# Tuning a minibinder against a thermonuclease family protein

The target is a thermonuclease family protein from Bacillaceae, possibly a single domain of it: MLDLYNYKSTILKVVDGDTFKIKLDLGFRFSHQTELRLLRIDTPEVKKYPGRYKYDEEIAIGKQISDWVRTRIEGREVELQTQLDENDKYGRVLAEVFYEQENGKWVNLNQEMLDLGFDKQIIQEKLESSTTIEIPA

The starting design is a 91-residue minibinder: HDDDDEEFEGFDPDERELLRYVRRQAERNGIDPDRYGPAEIAHALYIFEQFLKQLLRRLRRDGDSDPEKIRMAEELLERARRVRRKLRARQ

Modelled complex:
């Protein structure tokens, strides 16, 4: 269940398309540096870990998706709607990420990436069917 | 505001500060204040407690952490626990 409340956060580093290092603002002059995983989306891997990918081409696409994410949020303040993971023993923050575009509009990054088809399963299906994949600028 | 005074009845000043923080976070998320009550606030505090616990583990593991910062985080964690217990007693 998503937390009813947003947390301010700074994106310190985009590790890959769905995993970031962050500084979470807890208020009361406290911050917590931790790792964030995006809710609802699983992007293609950026490294060839055995058992984690199907196609070599999906790794290159994963790197392009990671670059796409990095240009939008790395080094910037975002707002997080977090979820408690009852079985999360790794200390990661599971979240929906909201960022402000240059036109002043706030966008849900998770949904934007889903709408663009950046999910690993979608990418793998397109590669299997020889569908051309373009990552926008 | 009189409604805020009634909402916070039974909470110490430090506990009220935490309740106001949680309220402000909900308002930033666009949630109508009339749509959340003790259960929703208690859930938000539970998540807040988990983040404080993660912070404390990191601070205790790091050998050069400021002991006063650790003490302050421990006090905030206990405050959150007390507020959450009081909220659950009202459900």
């Amino acid at each position: 269940m998503l937390d009813l409340y947003n947390y301010k956060s700074t994106i310190l580093k985009v590790v890959d398309g769905d995993t970031f290092k962050i500084k979470l603002d807890l208020g009361f002059r406290f911050s917590h540096q931790t790792e964030l995983r995006l809710l609802r989306i699983d992007t293609p891997e950026v490294k060839k870990y055995p058992g984690r990918y199907k196609y070599d081409e999906e790794i290159a696409i994963g790197k392009q998706i990671s670059d796409w994410v990095r240009t939008r949020i790395e080094g910037r303040e975002v707002e997080l709607q977090t979820q408690l993971d009852e079985n999360d023993k790794y200390g990661r923050v599971l979240a929906e990420v909201f960022y402000e575009q240059e036109n002043g509009k706030w966008v849900n990054l998770n949904q934007e990436m889903l709408d663009l088809g950046f999910d690993k399963q979608i990418i793998q299906e397109k590669l299997e069917s020889s569908t051309t994949i373009e990552i926008p600028a | 505001h009189d409604d805020d005074d009634e909402e916070f009845e039974g909470f110490d000043p430090d506990e009220r500060e935490l309740l106001r923080y949680v309220r402000r976070q909900a308002e930033r998320n666009g949630i109508d204040p009339d749509r959340y009550g003790p259960a929703e606030i208690a859930h938000a505090l539970y998540i807040f407690e988990q983040f404080l616990k993660q912070l404390l583990r990191r601070l205790r593991r790091d050998g050069d952490s400021d002991p006063e910062k650790i003490r302050m985080a421990e006090e905030l964690l206990e405050r959150a626990r007390r507020v959450r217990r009081k909220l659950r007693a009202r459900q």

The site spans strands and loops of the target. Binder helix 2 lies across target Tyr7, Leu24, Leu26, Thr82 and Val93. Helix 1 meets the target's N-terminal segment and Phe28, while helix 3 covers target Phe28 and Phe30.

All structures and effects on binding here are computed rather than measured. Each variant makes one mutation in the incumbent, the best binder design so far.

## Ile47His

In the event of Ile47His, predicted affinity falls sharply. In helix 2, isoleucine rests against target Asp3 and Leu84. Histidine keeps both and hydrogen-bonds to target Asp3 and Thr82, but binder Phe48 leaves target Leu26 and Phe28 for Tyr5. That lost hydrophobic packing may outweigh the new bonds.

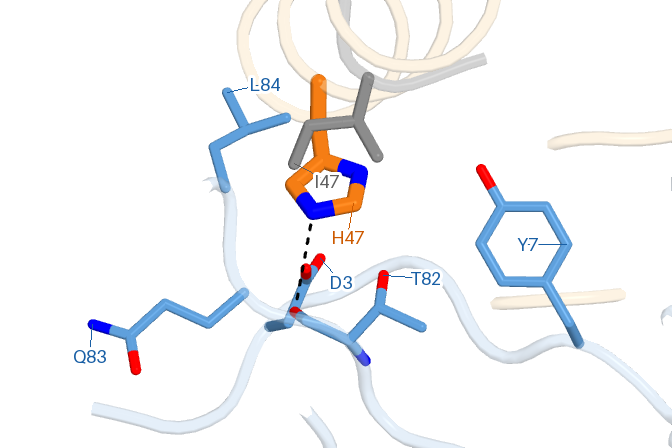
Ile47His, with the old side chain gray, the new one orange, and target Asp3, Tyr7, Thr82, Gln83 and Leu84 blue. These views use one predicted model apiece and draw its polar contacts as dashes; the discussion ignores those that don't recur across predictions.

## Arg28Leu

Should Arg28Leu be made, recognition of the target is expected to deteriorate. This helix 1 arginine forms a salt bridge with target Glu79, despite lying against the positive target Lys8. Leucine only grazes target Asn6, and the binder shifts. The salt bridge appears worth the nearby repulsion.

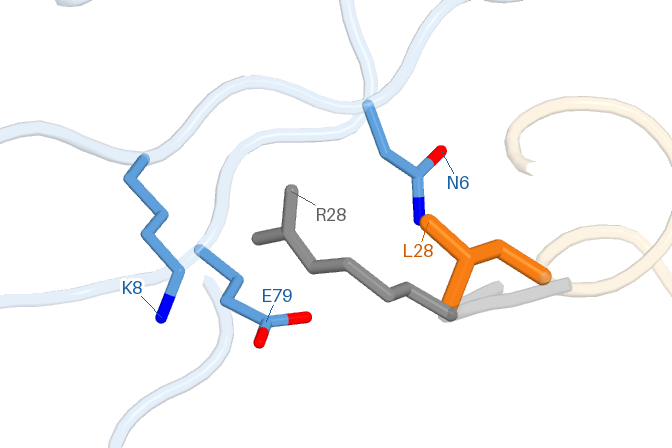
Arg28Leu with target Asn6, Lys8 and Glu79.

## Leu18Met

With Leu18Met, modelled binding weakens. Either side chain reaches from helix 1 to target Phe28, but neighboring binder Glu17 loses its contact with that ring. Branched leucine may fit here better than flexible methionine.

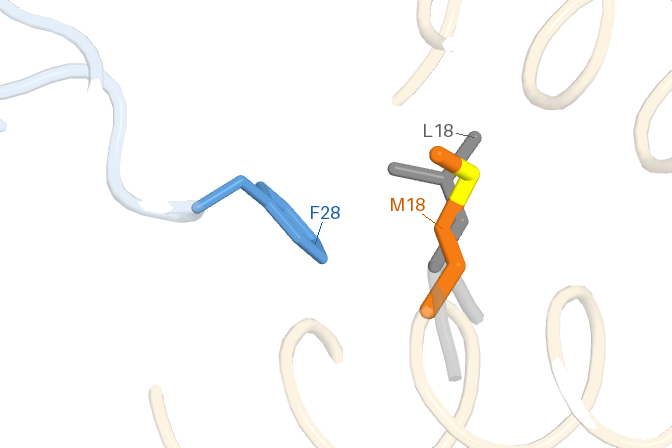
Leu18Met beside target Phe28.

## Glu40Asn

Relative to the incumbent, Glu40Asn is predicted to bind worse. The helix 2 glutamate leans on target Leu4, whereas asparagine finds no stable partner, probably because it is too short.

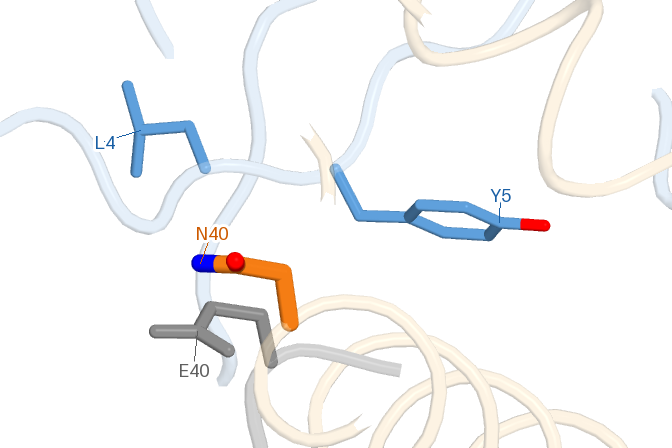
Glu40Asn with target Leu4 and Tyr5.

## Gln54His

Carrying Gln54His, the binder forms a weaker predicted interaction than the incumbent. Glutamine in helix 2 touches target His32 and Gly91 and hydrogen-bonds to the former. Histidine keeps the packing but loses the bond, perhaps because its rigid ring cannot aim a polar atom suitably.

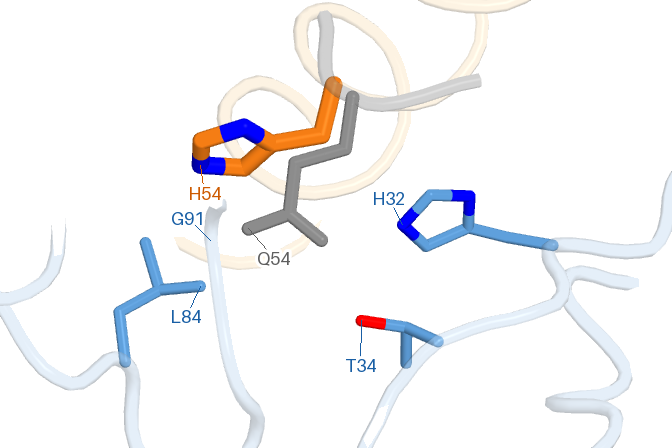
Gln54His with target His32 and Gly91.

## Arg28Ile

In the event of Arg28Ile, affinity is expected to decrease. Isoleucine settles against target Asn6, but the bridge to target Glu79 disappears and the binder shifts again. Both hydrophobic replacements suggest that arginine's charge and reach help position helix 1.

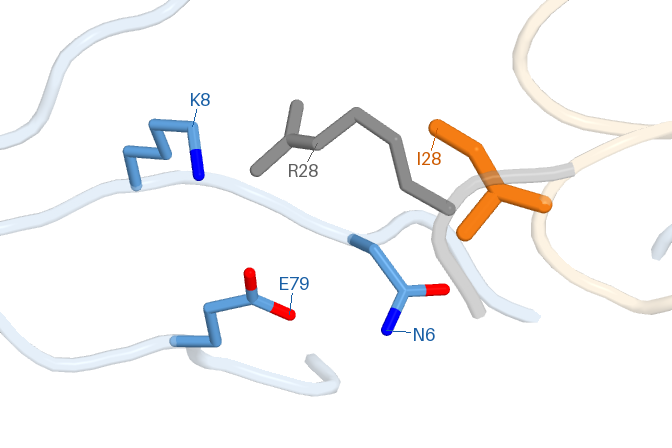
Arg28Ile with target Asn6, Lys8 and Glu79.

## Phe51Ala

Should Phe51Ala be made, predicted recognition deteriorates severely. This helix 2 ring nestles among target Tyr7, Leu24, Leu26, Thr82 and Val93. With alanine, the binder cannot be placed reliably. A methyl group presumably leaves too much of this largely hydrophobic pocket empty.

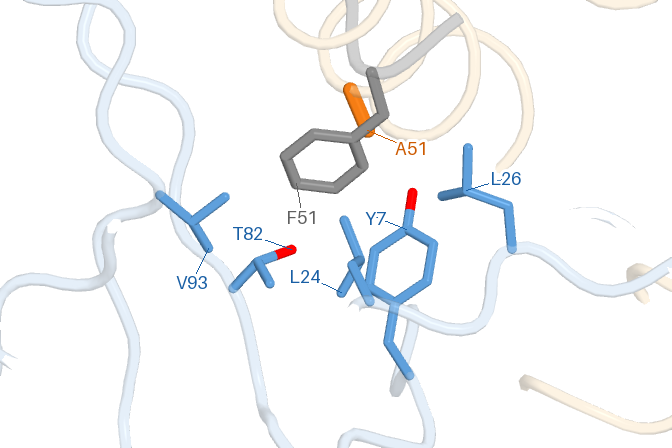
Phe51Ala with target Tyr7, Leu24, Leu26, Thr82 and Val93.

## Leu76Arg

With Leu76Arg, computed binding weakens greatly. The helix 3 leucine lies against target Phe28 and Phe30, and the variant yields no trustworthy binding arrangement. Burying a charge against this nonpolar patch is the likely cost.

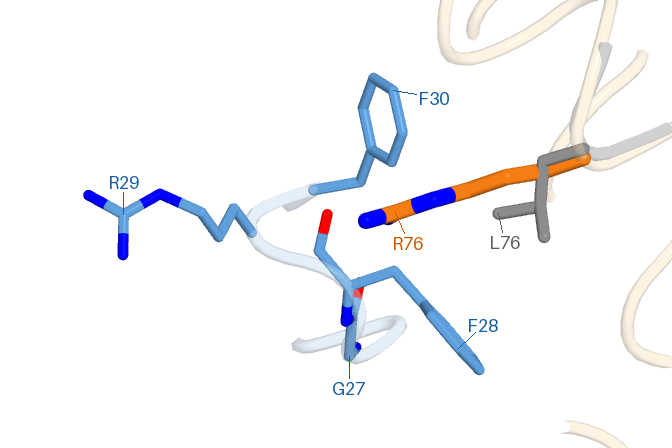
Leu76Arg laid onto the earlier design's pose, with target Phe28, Arg29 and Phe30.

## Asn29Met

Relative to the incumbent, Asn29Met is predicted to bind about the same. The helix 1 asparagine hydrogen-bonds to target Asn6 and the backbone of target Leu4. Methionine loses both bonds but still touches Asn6, and its nonpolar surface may compensate. The starting design remains the incumbent.

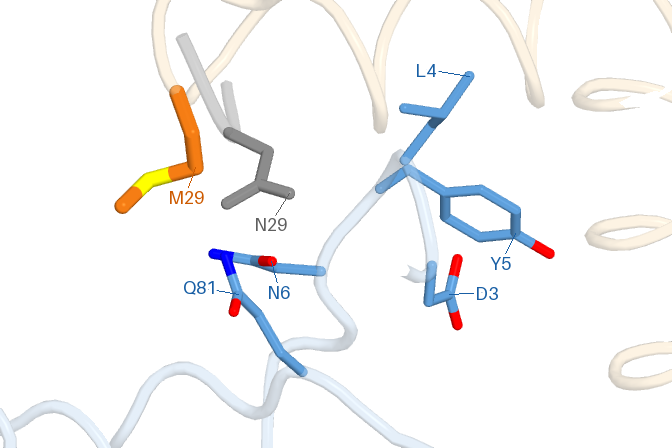
Asn29Met with target Leu4, Tyr5 and Asn6.

## Lys69Tyr

Carrying Lys69Tyr, the binder forms a stronger predicted interaction than the incumbent. Both residues reach from helix 3 to target Phe30, but tyrosine offers a broad, uncharged ring that plausibly suits an aromatic partner better. Elsewhere, binder Ala26 and Ala44 gain contact with target Leu4, binder Asn29 loses its bond to target Asn6, and binder Ile47 leaves target Asp3. Lys69Tyr is carried forward.

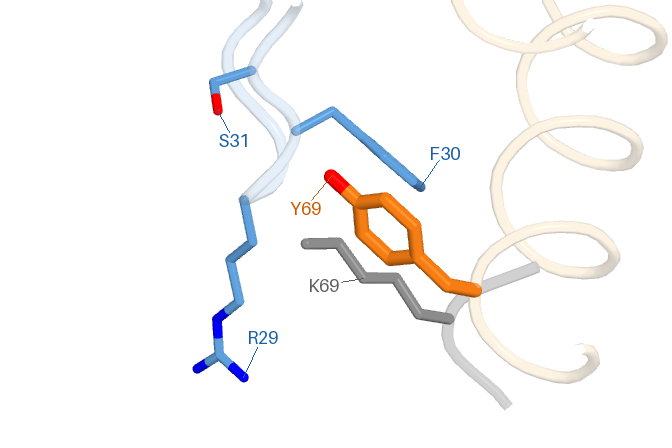
Lys69Tyr with target Arg29, Phe30 and Ser31.

## Tyr21Trp

In the event of Tyr21Trp, predicted affinity stays about level with the new incumbent's. The helix 1 tyrosine covers target Gly27 and Phe28, while tryptophan covers target Tyr5 and Phe28. The trade looks even, and tyrosine stays.

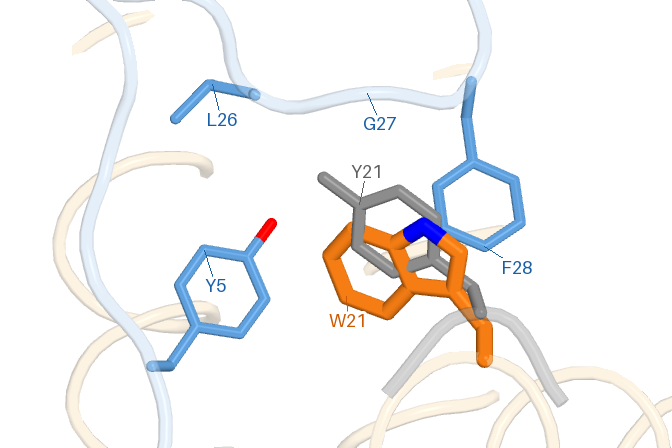
Tyr21Trp with target Tyr5, Gly27 and Phe28.

## Leu18Phe

Should Leu18Phe be made, recognition is expected to deteriorate sharply. Contact with target Phe28 persists, though binder Tyr21 loses target Gly27. The larger ring may crowd its neighbors, but the contacts do not explain so large a drop.

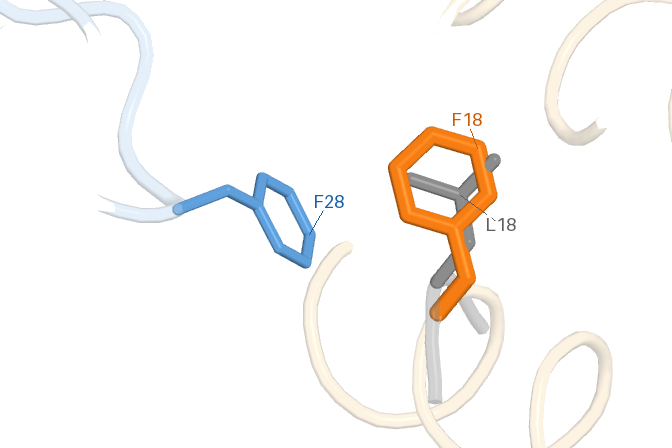
Leu18Phe beside target Phe28.

## Ile47Leu

With Ile47Leu, modelled binding weakens greatly. In this incumbent, isoleucine touches target Tyr7 and Leu84. Leucine meets target Tyr5 instead, and helix 1 loses contacts with target Leu4 and Tyr5. Moving a side chain's branch point seems enough to disturb packing across two helices.

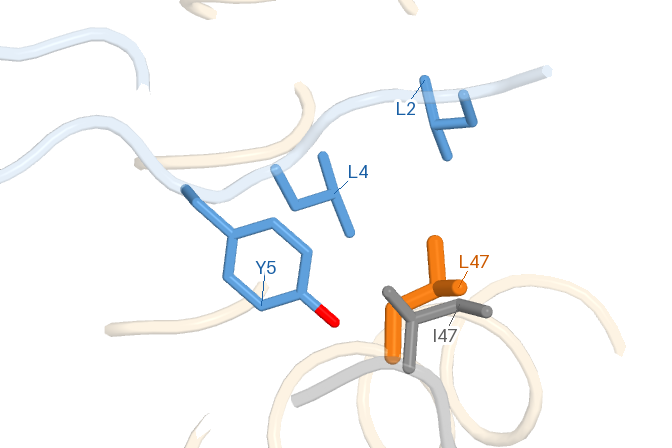
Ile47Leu, the old binder laid onto the new pose, with target Leu2, Leu4 and Tyr5.

## His43Val

Relative to the incumbent, His43Val is predicted to bind far worse. This helix 2 position trades target Met1 for Tyr5. Binder Gln25 gains a hydrogen bond to the backbone of target Asn6, but helix 1 loses packing against target Leu4 and Tyr5. As with Ile47Leu, disturbing that packing may be the cost.

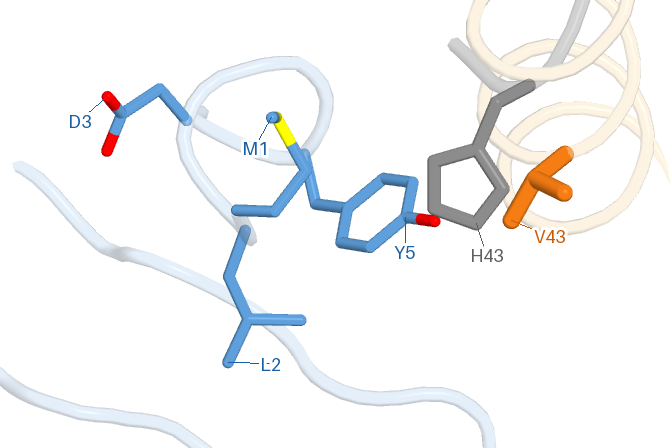
His43Val with target Met1, Leu2, Asp3 and Tyr5.

## Ile47His revisited

Carrying Ile47His, the binder forms a stronger predicted interaction than the incumbent. Histidine gives up target Tyr7, keeps Leu84, and adds target Gln83 and Thr82, hydrogen-bonding to the threonine. A polar ring plausibly suits this partly polar edge of the pocket.

The same mutation fares far worse in the starting design. Here histidine does not engage target Asp3, and binder Phe48 retains target Leu26 and Phe28, so Lys69Tyr may seat the binder in a way that admits the bond without sacrificing that packing. Ile47His+Lys69Tyr becomes the incumbent.

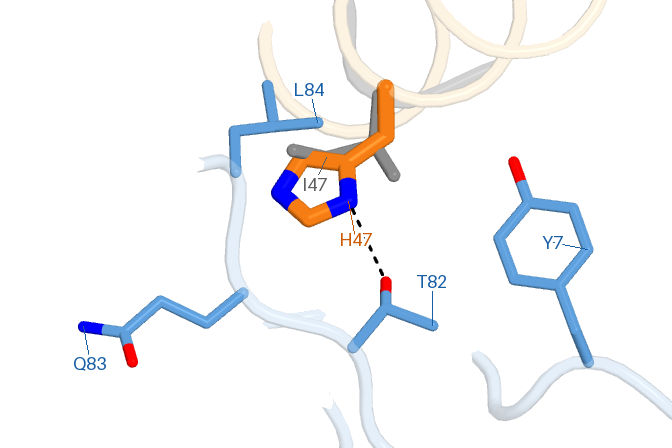
Ile47His with target Tyr7, Thr82, Gln83 and Leu84.

## Asn29Met revisited

In the event of Asn29Met, predicted affinity now drops steeply. Asparagine here rests on target Tyr5, whereas methionine reaches target Asn6, Glu79 and Phe98. Hydrogen bonds vanish between binder His47 and target Thr82, and between binder Arg28 and the backbone of target Asn6. A previously neutral mutation seems to disrupt bonds that this incumbent relies on.

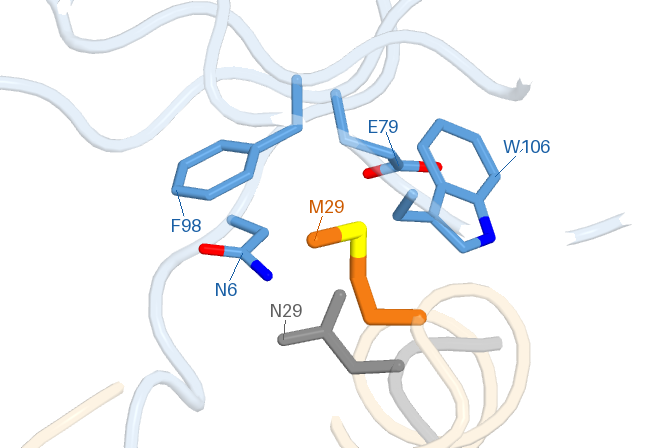
Asn29Met, the old binder laid onto the new pose, with target Asn6, Glu79 and Phe98.

## Tyr21Trp revisited

Should Tyr21Trp be made now, computed recognition deteriorates severely. Tryptophan keeps target Phe28 and loses Gly27, this time without gaining Tyr5. Binder Arg28 also loses its salt bridge and its bond to the target backbone, and binder His47 leaves target Gln83. These indirect losses may explain why the larger ring is no longer tolerated.

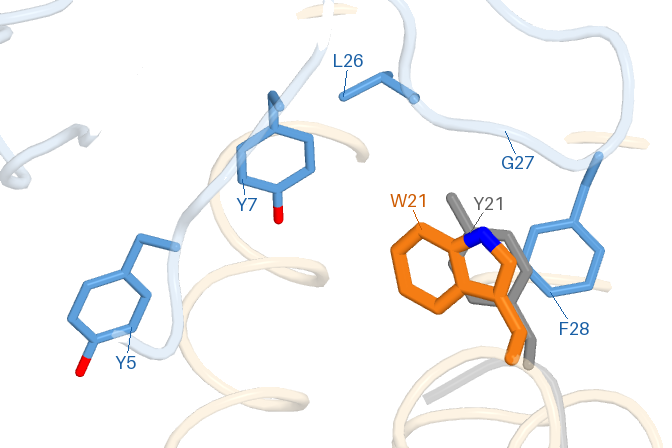
Tyr21Trp with target Tyr5, Tyr7, Gly27 and Phe28.

## Phe51Trp

With Phe51Trp, predicted binding weakens. Tryptophan keeps all of phenylalanine's pocket partners and adds target Leu84, so the contacts alone do not explain the decline. The larger ring may fit less comfortably.

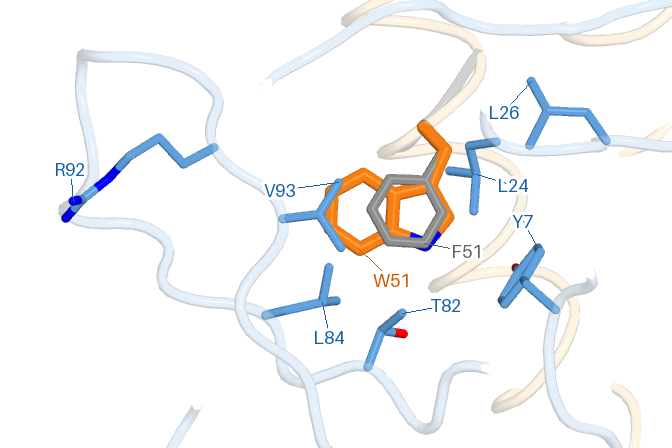
Phe51Trp with target Tyr7, Leu24, Leu26, Thr82, Leu84 and Val93.

## The final design

The best design is Ile47His+Lys69Tyr, which has a confidently modelled interface and is predicted to bind far better than the start: HDDDDEEFEGFDPDERELLRYVRRQAERNGIDPDRYGPAEIAHALYHFEQFLKQLLRRLRRDGDSDPEYIRMAEELLERARRVRRKLRARQ

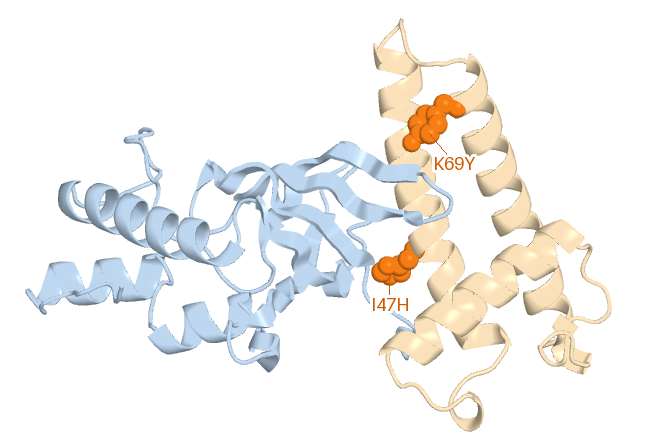
The final complex, with the target pale blue, the binder pale orange, and the Ile47His and Lys69Tyr side chains as orange spheres.

## What this target wants

The predictions favor closely fitted hydrophobic packing. Binder Phe51 suits the central pocket better than either alanine or tryptophan. Target Phe28 and Phe30 are best covered by leucines at binder positions 18 and 76 and tyrosines at 21 and 69, with binder Phe48 resting on target Leu26 and Phe28.

Around that core, they favor specific polar pairings: binder Arg28 with target Glu79, binder Gln54 with target His32 and, once Tyr69 is present, binder His47 with target Thr82. Binder Asn29, Glu40 and His43 are best retained against the target's N-terminal segment.

The predictions argue against a positive charge at binder position 76, aliphatic replacements at 28, methionine or phenylalanine at 18, and leucine at 47. Methionine at 29 and tryptophan at 21 are tolerated in earlier designs but best avoided with Ile47His+Lys69Tyr, so a mutation should be judged again whenever the incumbent changes.